Mutating a minibinder against a phospholipase C PLAT domain

The target is the PLAT domain of phospholipase C from Clostridium novyi.

Target sequence: NGLMVVIKTANEIAAGTDDYVYFGIERKDGTVQEWTLDNPGNDFEANQEDTYILKIKKPSIKFSDINRMWIRKANFTPVSDDWKVKGIKVIADGSVQYEKQINKWIHGNEKYYIN

Starting binder, the first baseline: DLKSLRRTQRRAAKVFKKKIEEKMSPKASKKFIEVYTAIKRLFYKFLKSGVSEKKIERLERLVKKLIKALKNTNDPKELERIFEEIFKEVKKIQ

Predicted starting complex, target first:
Amino acid sequence: NGLMVVIKTANEIAAGTDDYVYFGIERKDGTVQEWTLDNPGNDFEANQEDTYILKIKKPSIKFSDINRMWIRKANFTPVSDDWKVKGIKVIADGSVQYEKQINKWIHGNEKYYIN
Amino acid sequence: DLKSLRRTQRRAAKVFKKKIEEKMSPKASKKFIEVYTAIKRLFYKFLKSGVSEKKIERLERLVKKLIKALKNTNDPKELERIFEEIFKEVKKIQ
Repeated sequence: NGLMVVIKTANEIAAGTDDYVYFGIERKDGTVQEWTLDNPGNDFEANQEDTYILKIKKPSIKFSDINRMWIRKANFTPVSDDWKVKGIKVIADGSVQYEKQINKWIHGNEKYYIN
Repeated sequence: DLKSLRRTQRRAAKVFKKKIEEKMSPKASKKFIEVYTAIKRLFYKFLKSGVSEKKIERLERLVKKLIKALKNTNDPKELERIFEEIFKEVKKIQ
């Protein structure tokens, strides 16, 4: 019924970020949606796993409707708070539909396609 | 330690972002960003070069003052003054 993402931040000092982080999709019909990933408390602490339940504008989405997925960071201050992402899971249709180990630094205002 | 400082630093950013949603004055917001940017630069310097625990603790105390001001001070002019004082103290740690 909904879309949920689980993101793990790497277990390194300074791997986390206080920058703005978004998850986005492009559907096969070309429509695009992005969500700000923001839970109560500190998001994206080193070695932390964060789960985000994503509100869908249209009724129910099937994972097969999705063409592209990404994570995007936007600088909070003039100095980037670079973020090292360990991995991501995308949950739709009642189960994990996509999982990727990333193990990469997201720099500056980078948009990183996970598929 | 650096982990504690980092966590406290990140909490300050979270509190500030909530205050922006509650219509914090533009001048106070700009001064906060200046202070926080200086703190962040100093944190990365500490990470690269190795630094005394005393300097880390001093910086963390300043970040805690930042959080306290954000939570407890409603007067925009007073916030600007407090942020400027913290900024001056951050500069002294270098």

All structures and outcomes here are computed predictions, unconfirmed by experiment.

Q: The binder's K3, in helix 1, rests against target I13. What does K3Y do?

A: The model finds the mutant more likely to bind, and it becomes the baseline. Y3 also rests against I13, and its ring probably suits that hydrophobic side chain better than lysine does.

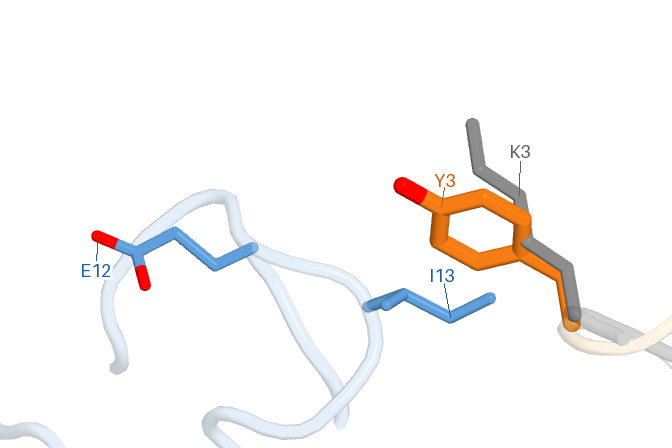
K3Y beside target E12 and I13, with the old side chain gray, the new one orange and target residues blue. The close-ups each come from a single predicted structure, whose polar contacts are dashed; the text follows the consensus of the predictions, so the two can differ.

Q: Binder K14, in helix 1, forms salt bridges with target D38 and D43 and hydrogen bonds to the backbone of N39 and G41. How does K14D fare?

A: Binding is predicted to be less likely, so K14 stays. The aspartate only grazes target G41 and N42. Those bonds are gone, and the acidic loop probably repels another negative charge.

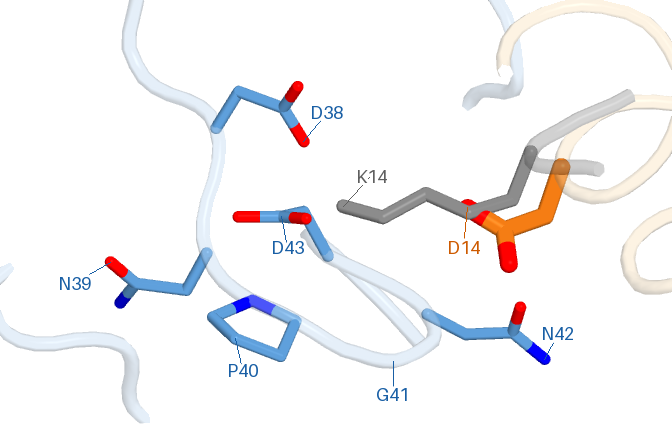
K14D with the target loop from D38 to D43.

Q: Binder Y3 touches target I13, while binder Y36, in helix 2, hydrogen bonds to target D18 and lies against D18 and F76. What follows from Y3F with Y36A?

A: By the model, this design is far less likely to bind, and both mutations are dropped. F3 holds no lasting contact, and A36 just brushes target T77. Binder K40 also loses its salt bridge to target D18. Both sites lose contacts, so either mutation could be responsible.

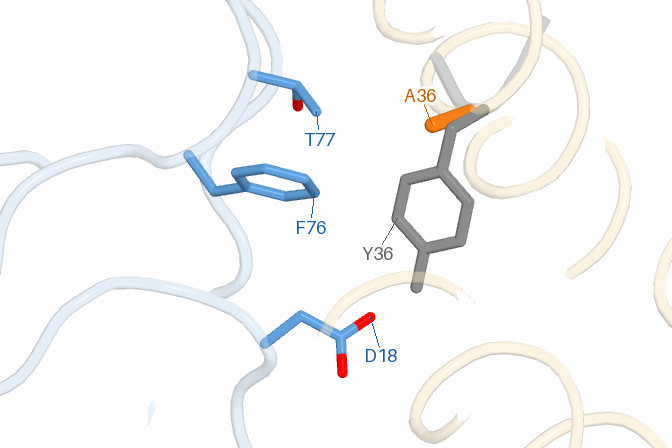
Y36A with target D18, F76 and T77.

Q: Binder K17, in helix 1, hydrogen bonds to the backbone of target D18 and lies along Y20 and F76. What about K17M?

A: Predicted binding becomes far less likely, and K17 is retained. Methionine keeps only the contact with target F76. The site seems to need both parts of lysine, the carbon chain for packing and the amino group for hydrogen bonding.

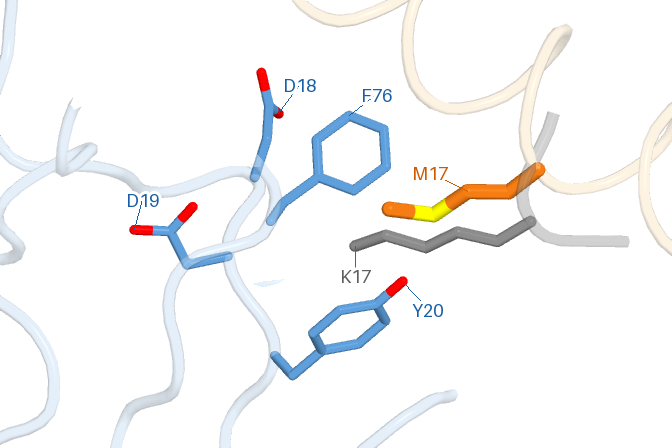
K17M with target D18, D19, Y20 and F76.

Q: Binder K18, also in helix 1, has no persistent target contact. What does K18R bring?

A: It is more likely to bind, by the model, and joins K3Y in the baseline. R18 forms a salt bridge with target D38, probably because arginine reaches farther toward the acidic loop.

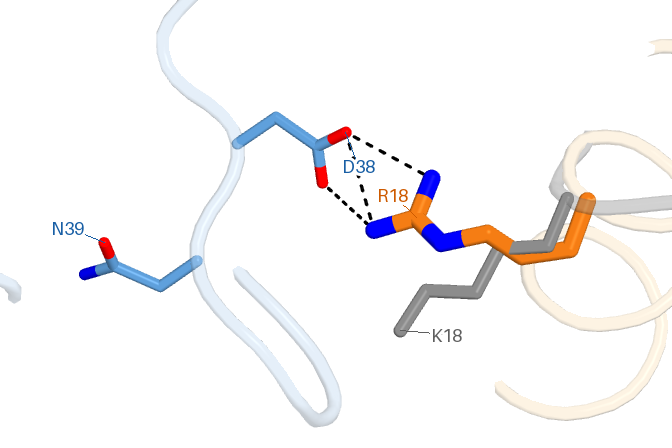
K18R with target D38 and N39.

Q: Binder V15 in helix 1 and I39 in helix 2 make no regular contact with the target. How do V15I and I39V fare together?

A: The model rates the pair less likely to bind, and the baseline stands. Neither new residue engages the target, though binder R7 and R10 lose contacts with target N42. The effect may be indirect, through packing within the binder.

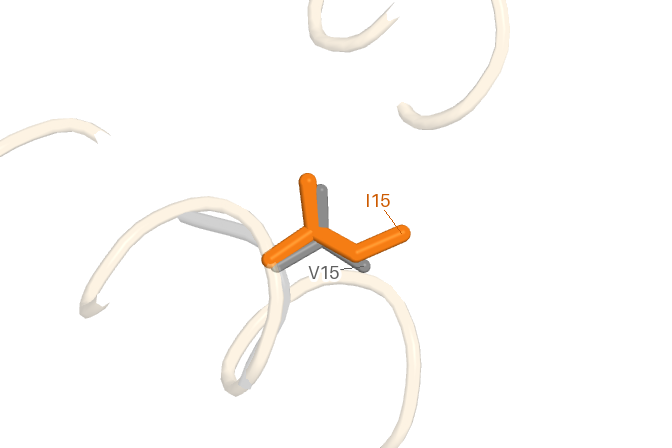
V15I, with no target residue close enough to draw.

Q: Binder Y44, in helix 2, hydrogen bonds to target D81. What happens with Y44H?

A: Binding is less likely in the prediction, so Y44 remains. H44 loses the bond and only skims target A14. Histidine may be too short to reach where the tyrosine hydroxyl does.

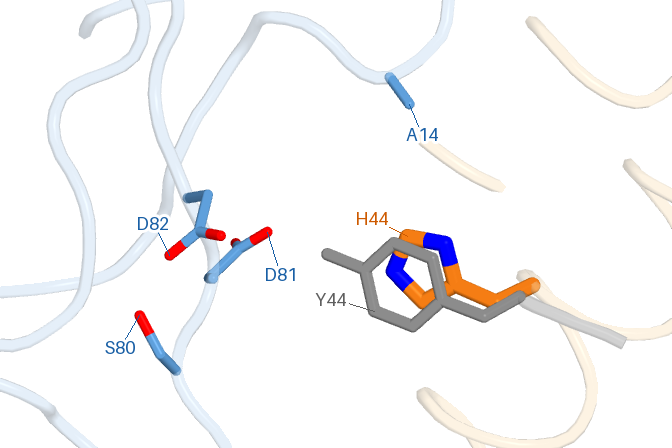
Y44H with target A14, S80, D81 and D82.

Q: Binder Y36 hydrogen bonds to target D18 and presses against D18 and F76. What does Y36L do?

A: The design is far less likely to bind, by the model, and is set aside. L36 still touches target F76 but loses D18, which binder Q9 and R10 take up. In this baseline, their new bonds apparently cannot make up for the tyrosine.

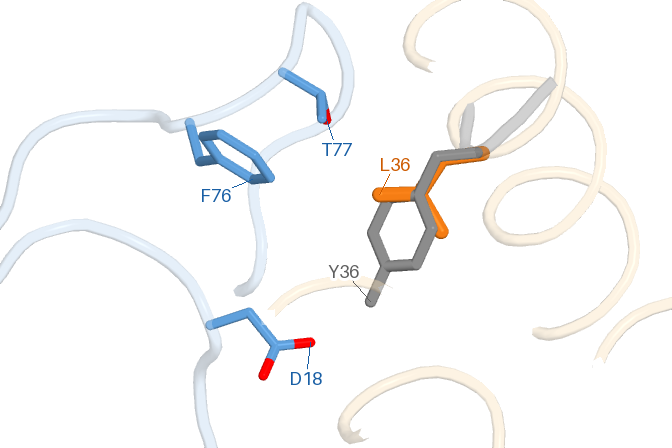
Y36L with target D18, F76 and T77.

Q: Binder I33, in helix 2, sits against target F76 and T77. How does I33F compare?

A: The model judges it less likely to bind, so I33 stays. F33 touches the same residues, while binder R10 loses packing against target T17, D18 and N42. The larger ring may shift how the binder sits.

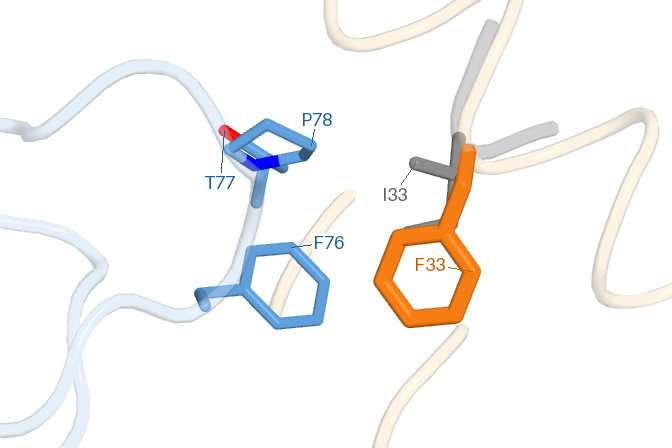
I33F with target F76, T77 and P78.

Q: Binder R6, in helix 1, forms a salt bridge with target D81, and binder I86, in helix 4, is off the interface. What comes of R6K with I86V?

A: Predicted binding is slightly more likely, and both mutations enter the baseline. K6 keeps the salt bridge and V86 stays off the interface. Binder Y3 gains contact with target E12 and a hydrogen bond to the I13 backbone. This closer fit may explain the gain, but neither mutation can be credited alone.

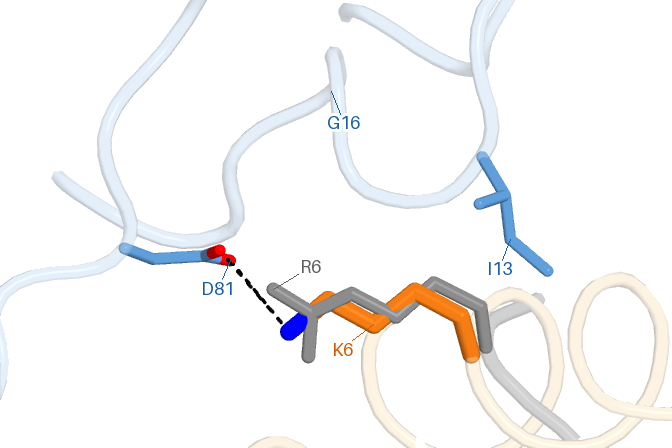
R6K with target I13, G16 and D81.

Q: Binder Y36 still engages target D18 and F76, while T73, in a binder loop, has no stable target contact. What do Y36L and T73S do here?

A: The design is about as likely to bind as the baseline, by the model, and is not adopted. L36 touches target F76, S73 makes no lasting contact, and binder Q9 again bonds to target D18. Binder R10 now pairs with target D81, which may help offset the missing tyrosine.

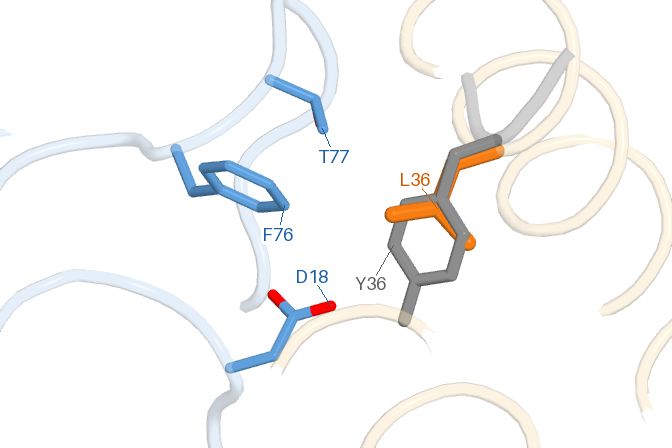
Y36L with target D18, F76 and T77.

Q: Binder V51, in a loop, and K65, in helix 3, lie outside the interface. What about V51A with K65R?

A: The predicted likelihood of binding hardly moves, and the baseline is kept. Both new residues remain outside the interface, which probably explains the tolerance.

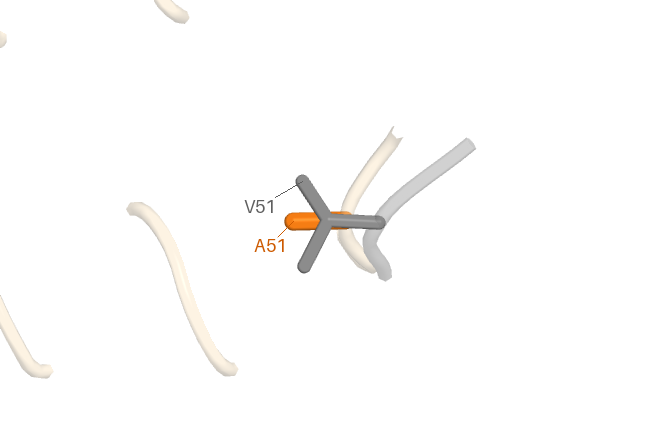
V51A, with no target residue near enough to show.

Q: Binder I39 has no consistent target contact. What does I39V do alone?

A: The model finds binding about equally likely, and I39 stays. V39 does not engage the target either. This points to V15I as the cause of the setback in round 6, although the baseline has changed since then.

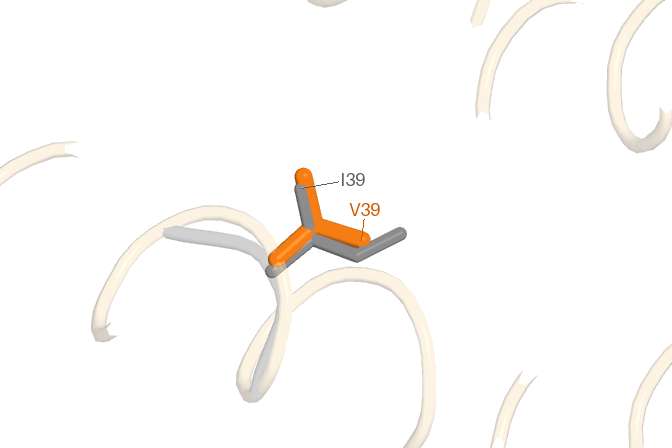
I39V, with no target residue close enough to draw.

Q: Binder V35, in helix 2, has no regular partner on the target. How does V35A fare?

A: Binding is about as likely as before in the prediction, and the mutation is left out. A35 has no partner either. Binder Y3 and K40 lose some contacts and R10 gains a hydrogen bond, with little apparent net effect.

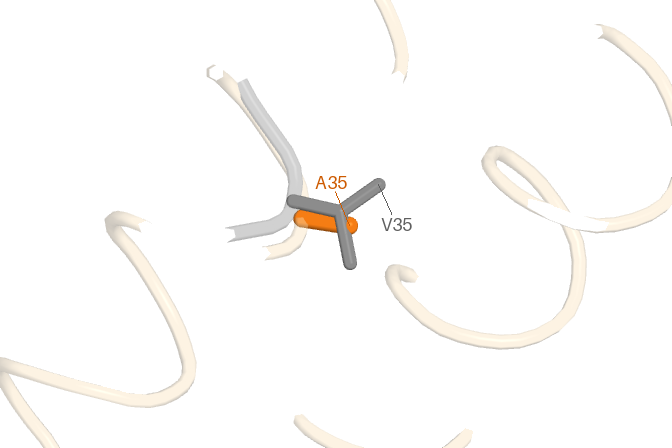
V35A, with no target residue near enough to show.

Q: Binder F46, in helix 2, and I93, near the chain's end, hold no lasting target contacts. What follows from F46M with I93L?

A: By the model, the chance of binding is essentially unchanged, and neither is carried forward. The new side chains also stay off the target, and these hydrophobic swaps probably disturb little.

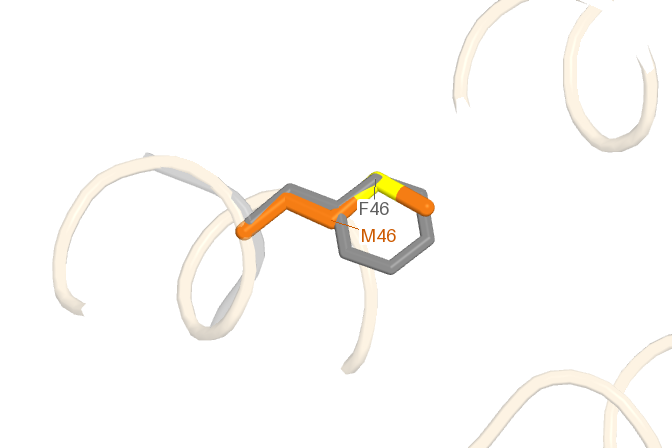
F46M, with no target residue close enough to draw.

Q: Binder Y36 bonds to target D18 and leans on F76. What does Y36L alone do in the present baseline?

A: The model rates it about as likely to bind, and Y36 is kept. L36 touches target F76 and T77, while binder Q9 bonds to target D18 and binder R10 to target D81. The same mutation is very costly in round 8, and the baselines differ only by R6K and I86V. One or both therefore seem to make leucine tolerable, perhaps by letting R10 reach D81.

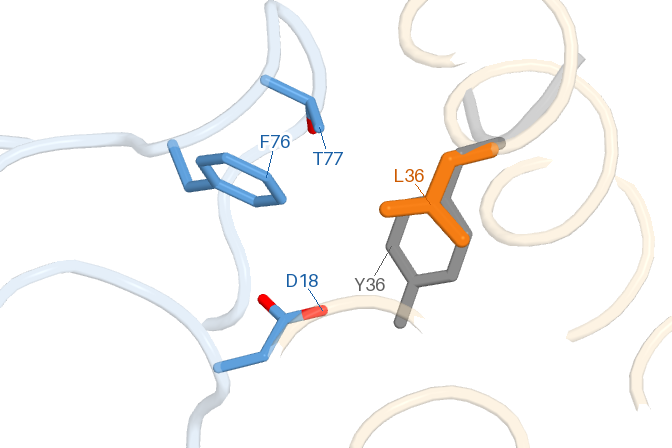
Y36L with target D18, F76 and T77.

The best design overall comes from round 10 and carries K3Y, R6K, K18R and I86V. By the model it is far more likely to bind than the starting binder, with moderate confidence in the predicted interface.

Final sequence: DLYSLKRTQRRAAKVFKRKIEEKMSPKASKKFIEVYTAIKRLFYKFLKSGVSEKKIERLERLVKKLIKALKNTNDPKELERIFEEVFKEVKKIQ

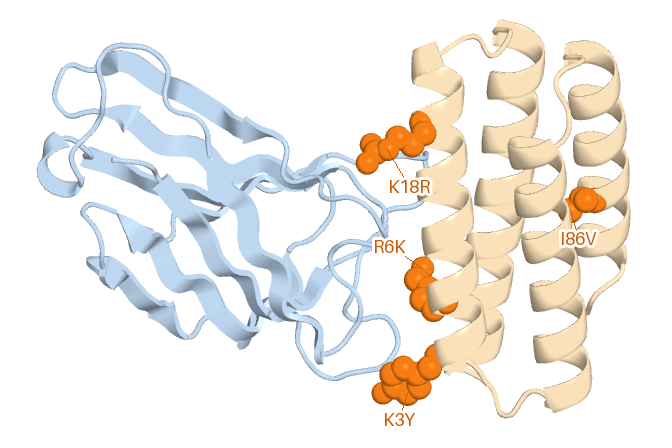
The final complex, with the target pale blue, the binder pale orange and the side chains that differ from the start as orange spheres.

The predictions favor a binder that brings positive charges to the target's acidic loops. Binder K14 pairs with target D38 and D43, while binder R18, K6 and K40 pair with target D38, D81 and D18, respectively. Binder R10 lies across target G16 to D18 and pairs with target E45. Binder position 17 favors lysine, which both bonds to the target backbone and lies along its aromatic rings.

They also favor covering the target's hydrophobic side chains: I13 with binder Y3, F76 with binder F16, I33 and Y36, and V79 with helix 2. Tyrosine at binder position 44 adds a hydrogen bond to target D81. Tyrosine is also the safer choice at 36, where leucine is tolerated only in the baseline carrying K6 and V86.

The changes to avoid in the binder, by these predictions, are a negative charge at 14, methionine at 17, a bulky ring at 33, histidine at 44, and Y3F combined with Y36A. Conservative mutations away from the interface mostly make little difference.